The target is a GIY-YIG nuclease family protein from Bacillaceae: MYGWLVTDAMIKSSDVGKKGWRTGLPDRGIYRFYNSDGELLYIGWSTVLLERILEHIRGRSSNSKEFHHEISTILITAAKNFDNVFKYNKNVDDVEKLMVRALNPKYNKVFKKGYSNKRKPWK

The starting binder is a 121-residue nanobody: QVQLVESGGGLVQAGGSLRLSCAASGFTISSASNYWYRQAPGKEREWVAAIFRRGGEKRYADSVKGRFTISRDNAKNTVYLQMNSLKPEDTAVYYCNVLNFEGIVPLEEYWGQGTQVTVSA

Modelled complex:
């Protein structure tokens, strides 16, 4: 099957941080943030995925400080399913770069065409 | 049950036109956002166009601006990608992607199986 992005979980931003919200969710992989209009806002990768999502939602990440209130829906792709999509390159930074270039999220600045910022890629 | 059926691909000469369709059942297309992506052999998948659920705002990749138009027909529950002035570089499998954020059915992401577009010189 050639579904390029497997969605392993879909959660609402309003559910993040509630009792038991982590149950059954992958903790390593790619997350995608969408607003209530279905616009893709941001893509990130993390080895502590659920903590990273919590930081974004609570406004504790500099990478999402200006838009974290816009986040409505979170899609998660577990790391194991991500390897199947990018069988030629298993480097995490290369996979995140590929995703940002392919999907063109609104707020990712690094990895886009014409990027010249010297800061490290974010997680 | 939600289904998503792409159609309208084919072989066309450069400068020609095709209209791709992404027909949805099991949810209302105006309540979802729709993305078109494409992937040429040996290349990475790339975003082509989007239409958002409320307001129907549209976005296009720079490589297709002015040539491609995304639209929605609510009566047919279908999103279209009108592709004009086609170039050999547009040759790819085109994928419809739908994100349904509201309604009685579960909120989910769907991908179509793809439709081949081949543009000959």

The site centres on the target's S36 to L40 loop, the neighbouring strand residues R32, Y34, T73 and L75, and nonpolar side chains such as W4, L5, L98 and L103. The binder meets the loop mainly with CDR1 and CDR2, the strands with CDR3, and the remaining surface with its framework. Numbering is sequential, not by an antibody scheme.

All structures and binding changes here are computed, and none is measured at the bench. Each step modifies the parent sequence, meaning the best design so far, and is compared with it.

## Step 1: F52M and R53Q

The F52M, R53Q form of the binder is predicted to grip the target far less tightly. In the parent's CDR2, F52 lies against target G38 and E39, while R53 rests on target D37 and hydrogen-bonds to the backbone of target S36. The variant has no reliable bound structure. A flat ring may suit the exposed backbone at a glycine, but the two substitutions cannot be judged separately.

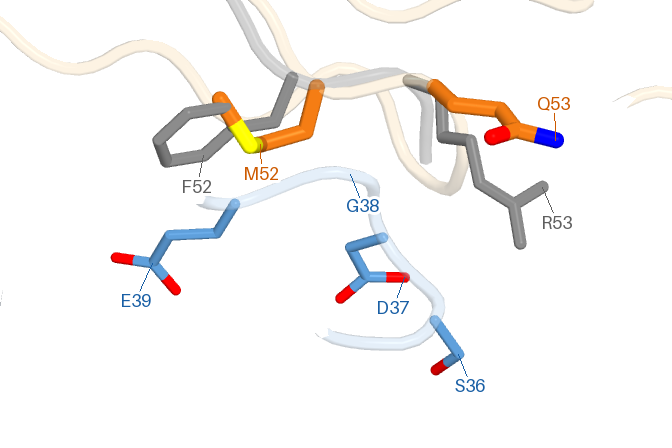
F52M and R53Q beside target S36 to E39, with old side chains gray, new ones orange and target residues blue. These views use one predicted model apiece and draw its polar contacts as dashes; the text counts only contacts that most of the models share.

## Step 2: Y35R, F52Q and L99T

Consider Y35R, F52Q and L99T, which together greatly worsen predicted binding. In the parent, Y35 of CDR1 hydrogen-bonds to the backbone of target G38 and L40, F52 covers the same loop, and L99 of CDR3 contacts target Y34 and L75. The variant cannot be placed with confidence, perhaps because polar replacements fit poorly where rings and a leucine sat.

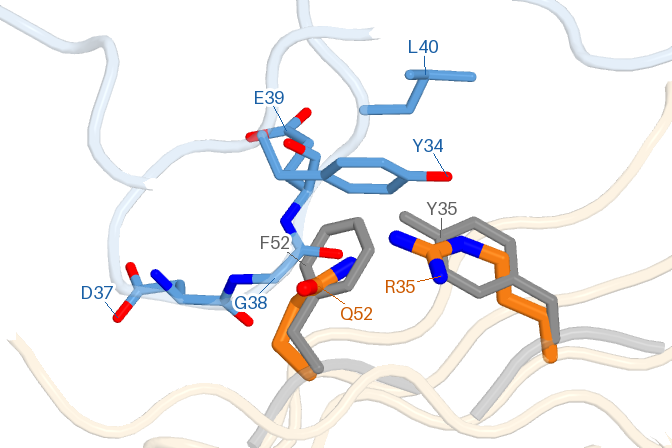
Y35R and F52Q, overlaid on the parent's pose, near target Y34 and D37 to L40.

## Step 3: R53G, F101A and L107F

For R53G, F101A and L107F, the computed verdict is strongly destabilizing for binding. Glycine removes the CDR2 side chain that meets target S36 and D37, and alanine removes the CDR3 ring lying against target Y34, G38 and T73. Binder L107 only grazes target M10. No convincing complex emerges, and the two truncations are plausible but unproven causes.

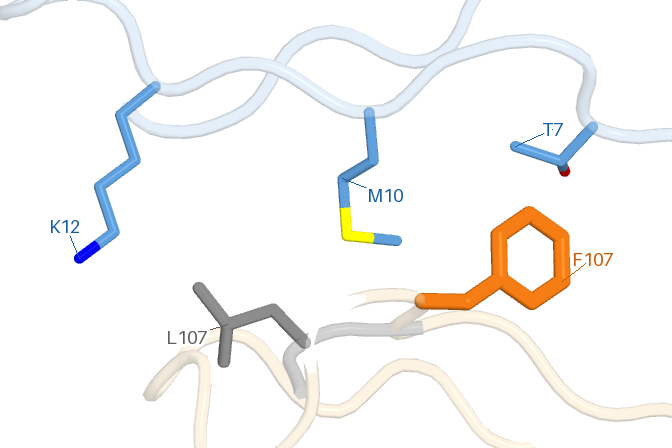
L107F, overlaid on the parent's pose, near target T7, M10 and K12.

## Step 4: Y35F

In the prediction, Y35F appears to impair binding severely. The ring stays, but the hydroxyl that can bond to the backbone of target G38 and L40 goes, and no dependable pose remains. Because nothing else changes, we can infer that this hydroxyl anchors the binder on the loop.

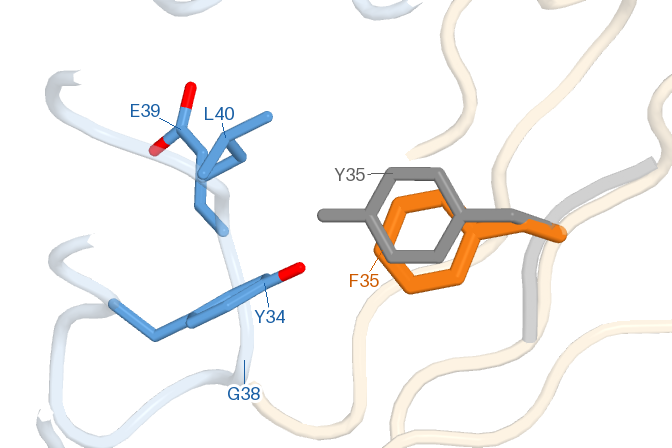
Y35F, overlaid on the parent's pose, near target Y34, G38, E39 and L40.

## Step 5: S33A, Y35W and R54D

The binder bearing S33A, Y35W and R54D falls far short of the parent sequence in predicted binding. All three original residues hydrogen-bond to the target loop: S33 to G38, Y35 to G38 and L40, and R54 to S36. The variant's placement is uncertain. Tryptophan, like arginine and phenylalanine, lacks the tyrosine hydroxyl, and aspartate might also repel target D37.

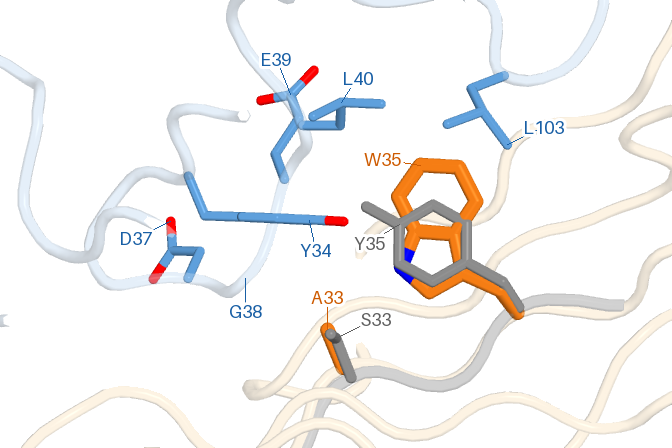
Y35W and S33A, overlaid on the parent's pose, near target Y34, D37 to L40 and L103.

## Step 6: I104K, P106I and E108L

The I104K, P106I, E108L form is predicted to hold the target more tightly. CDR3 positions 104 and 106 have no lasting contact in the parent. Now K104 touches target S36 and makes a backbone hydrogen bond to target S72, while I106 packs against target M10, Y34 and T73 and bonds to T73 through its backbone. Position 108 still only brushes target M10.

Elsewhere, binder S33 switches its hydrogen bond from target G38 to D37, and binder R53 loses its backbone bond to that aspartate. The wider CDR3 footprint probably explains the gain, though no substitution is isolated. All three enter the parent sequence.

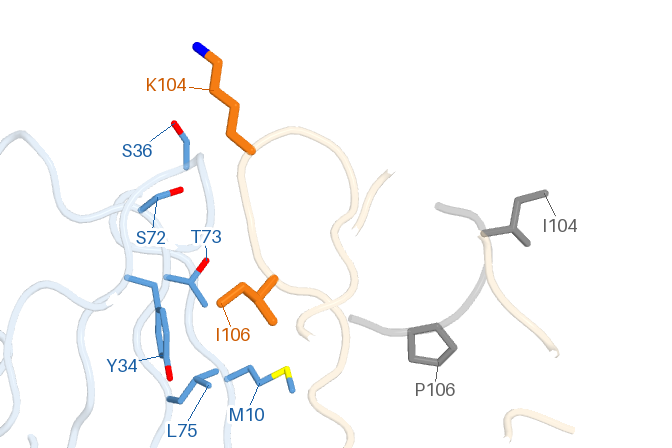
P106I and I104K, with the old binder overlaid on the new pose, near target M10, Y34, S36, S72, T73 and L75.

## Step 7: L99G

Consider L99G, which is expected to weaken binding greatly. In the parent, this CDR3 leucine sits against target Y34 and G38, and without it no trustworthy complex is found. Glycine probably leaves a hollow and may loosen the base of CDR3.

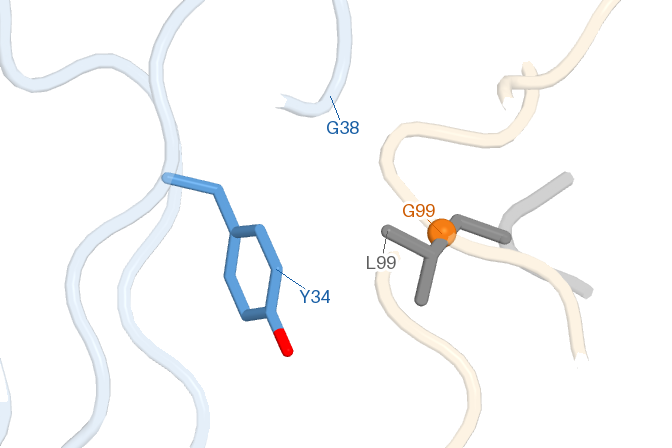
L99G, overlaid on the parent's pose, near target Y34 and G38.

## Step 8: L108V and Y110W

For L108V with Y110W, the predicted verdict is neutral for binding. Either residue at binder position 108 just skims target M10, and neither ring at 110 engages the target steadily. These CDR3 positions seem peripheral, and the parent sequence stays.

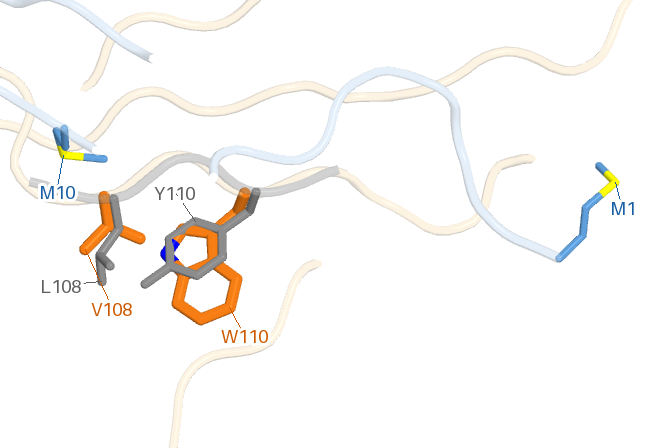
L108V and Y110W, with target M1 and M10.

## Step 9: R54K and V105E

R54K with V105E appears to leave modelled binding about the same. Binder position 54 trades a salt bridge with target D37 for simple packing. Binder E105 lies against target K12 as valine does, forming no salt bridge despite the opposite charges. Neither substitution is kept.

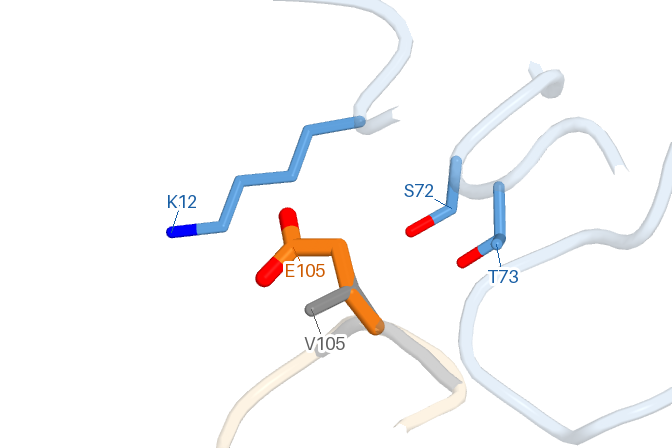
V105E beside target K12, S72 and T73.

## Step 10: V105Y

The binder bearing V105Y outperforms the parent sequence in predicted binding. Valine reaches only target K12, whereas tyrosine also lies against target S72 and hydrogen-bonds to target S14. A long ring with a polar tip seems to suit this polar patch, even though binder K104 loses touch with target S36. Y105 is carried forward.

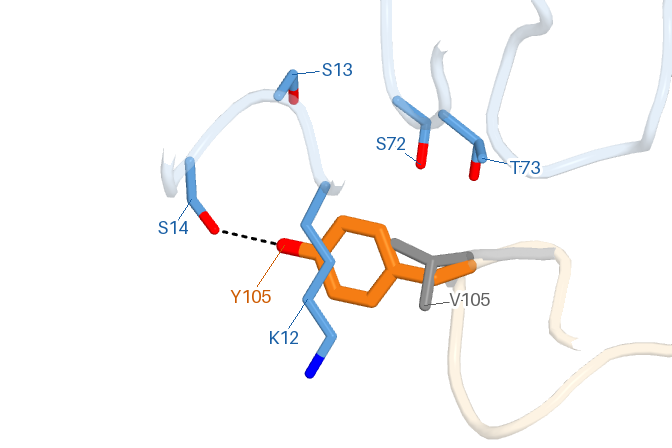
V105Y beside target K12, S13, S14, S72 and T73.

## Step 11: N100G

The N100G form is predicted to grip the target about as tightly as its parent. Neither residue at this CDR3 position makes a persistent contact. Elsewhere, binder Q113 picks up target Y2 and binder F101 leaves target S36. The parent sequence is unchanged.

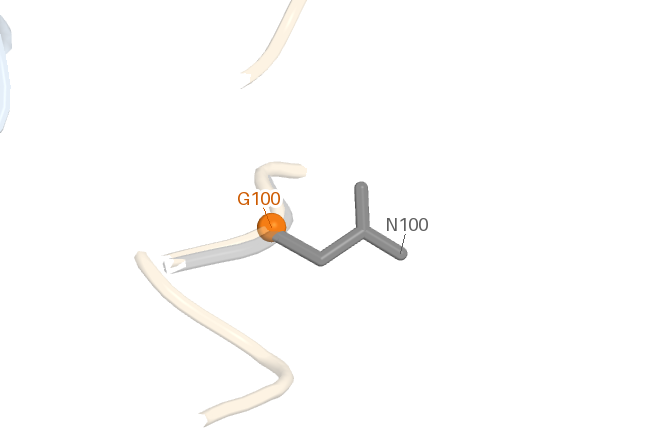
N100G, with no target residue close enough to draw.

## Step 12: R53L and Y105L

Consider R53L with Y105L, which sharply worsens computed binding. L53 still rests on target D37 and gains a backbone bond to it, but loses the bond to target S36. L105 gives up target K12, S14 and S72, and its neighbours K104 and I106 lose their backbone bonds to target S72 and T73. This suggests that tyrosine holds the segment in place, although R53L may share the blame.

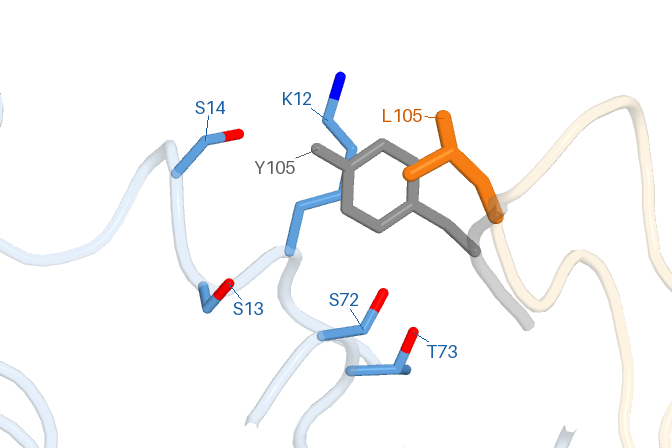
Y105L with target K12, S13, S14, S72 and T73.

## Step 13: N100G and L107T

For N100G with L107T, the computed verdict is stabilizing for binding. G100 has no steady partner, T107 grazes target M10 as leucine does, and binder F101 again leaves target S36, so the contacts do not explain the gain. Since N100G alone is neutral, L107T seems responsible, by itself or together with the glycine. Both join the parent sequence.

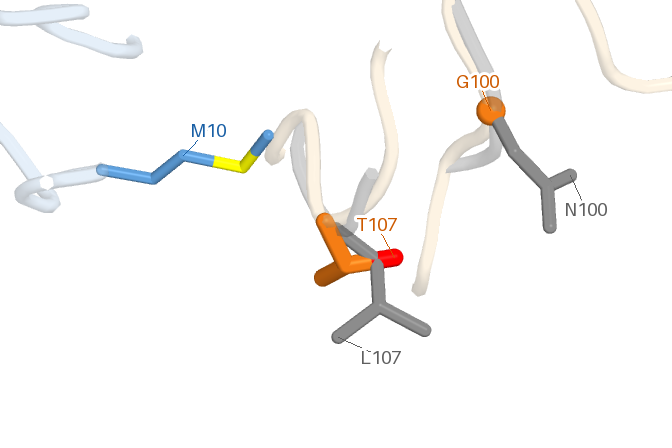
L107T and N100G, with target M10.

## Step 14: I106Y

I106Y appears to impair predicted binding severely. Isoleucine nestles among target M10, Y34, T73 and L75, with a backbone bond to T73. Tyrosine keeps none of these contacts and the binder shifts, suggesting that the ring is too large for this mostly nonpolar niche.

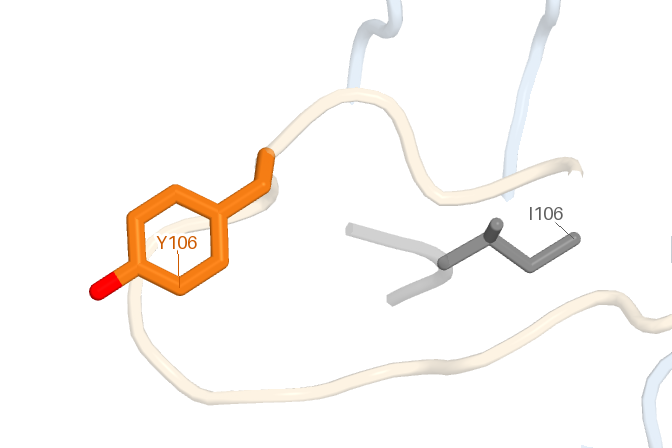
I106Y, with the old binder overlaid on the new pose and no target residue close enough to draw.

## Step 15: I106L

The binder bearing I106L underperforms the parent sequence in predicted binding, though less drastically than I106Y. Leucine keeps the same target partners and the backbone bond. At target D37, binder F101 loses contact while binder R53 regains a backbone bond. The contacts offer no clear cause, but isoleucine's beta-branched shape may fit better.

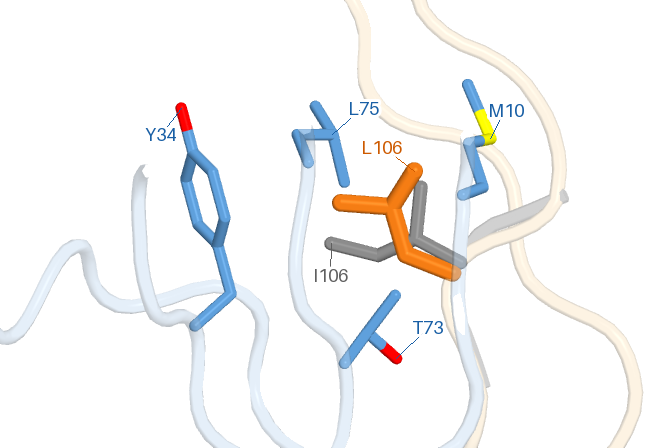
I106L beside target M10, Y34, T73 and L75.

## What the target asks of a binder

The best design carries N100G, I104K, V105Y, P106I, L107T and E108L. Its interface is confidently modelled, and it is predicted to bind far better than the start.

Its sequence is: QVQLVESGGGLVQAGGSLRLSCAASGFTISSASNYWYRQAPGKEREWVAAIFRRGGEKRYADSVKGRFTISRDNAKNTVYLQMNSLKPEDTAVYYCNVLGFEGKYITLEYWGQGTQVTVSA

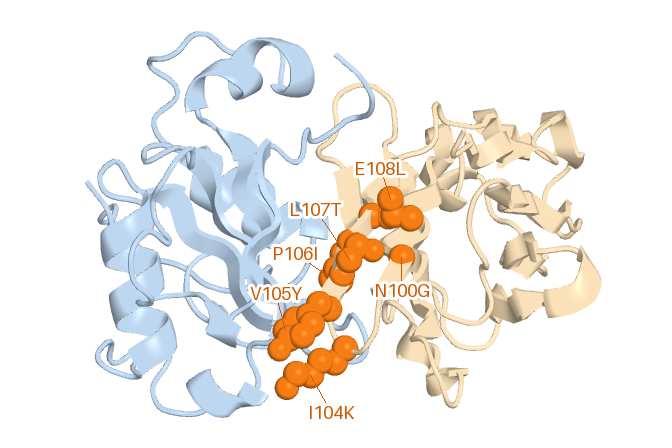
The final complex, with the target pale blue, the binder pale orange and side chains that differ from the start as orange spheres.

At the target's S36 to L40 loop, the predictions favor tyrosine at binder position 35, apparently for its hydroxyl, and a nonpolar side chain such as leucine at 99. They also favor keeping binder F52, R53 and F101, although these are changed only in combinations. Binder Y37, E44, R45, W47, E109 and W111 make further contacts but go untested.

Along CDR3, the predictions favor tyrosine at 105, reaching target K12, S14 and S72, and isoleucine at 106, against target M10, Y34, T73 and L75. Backbone bonds from binder 104 and 106 accompany this fit. Threonine at 107 is favored alongside glycine at 100, while 54, 108 and 110 tolerate conservative changes. The changes to avoid are removing the hydroxyl at 35, emptying position 99, stripping several loop contacts at once, placing leucine at both 53 and 105, and putting a bulky ring or even leucine at 106.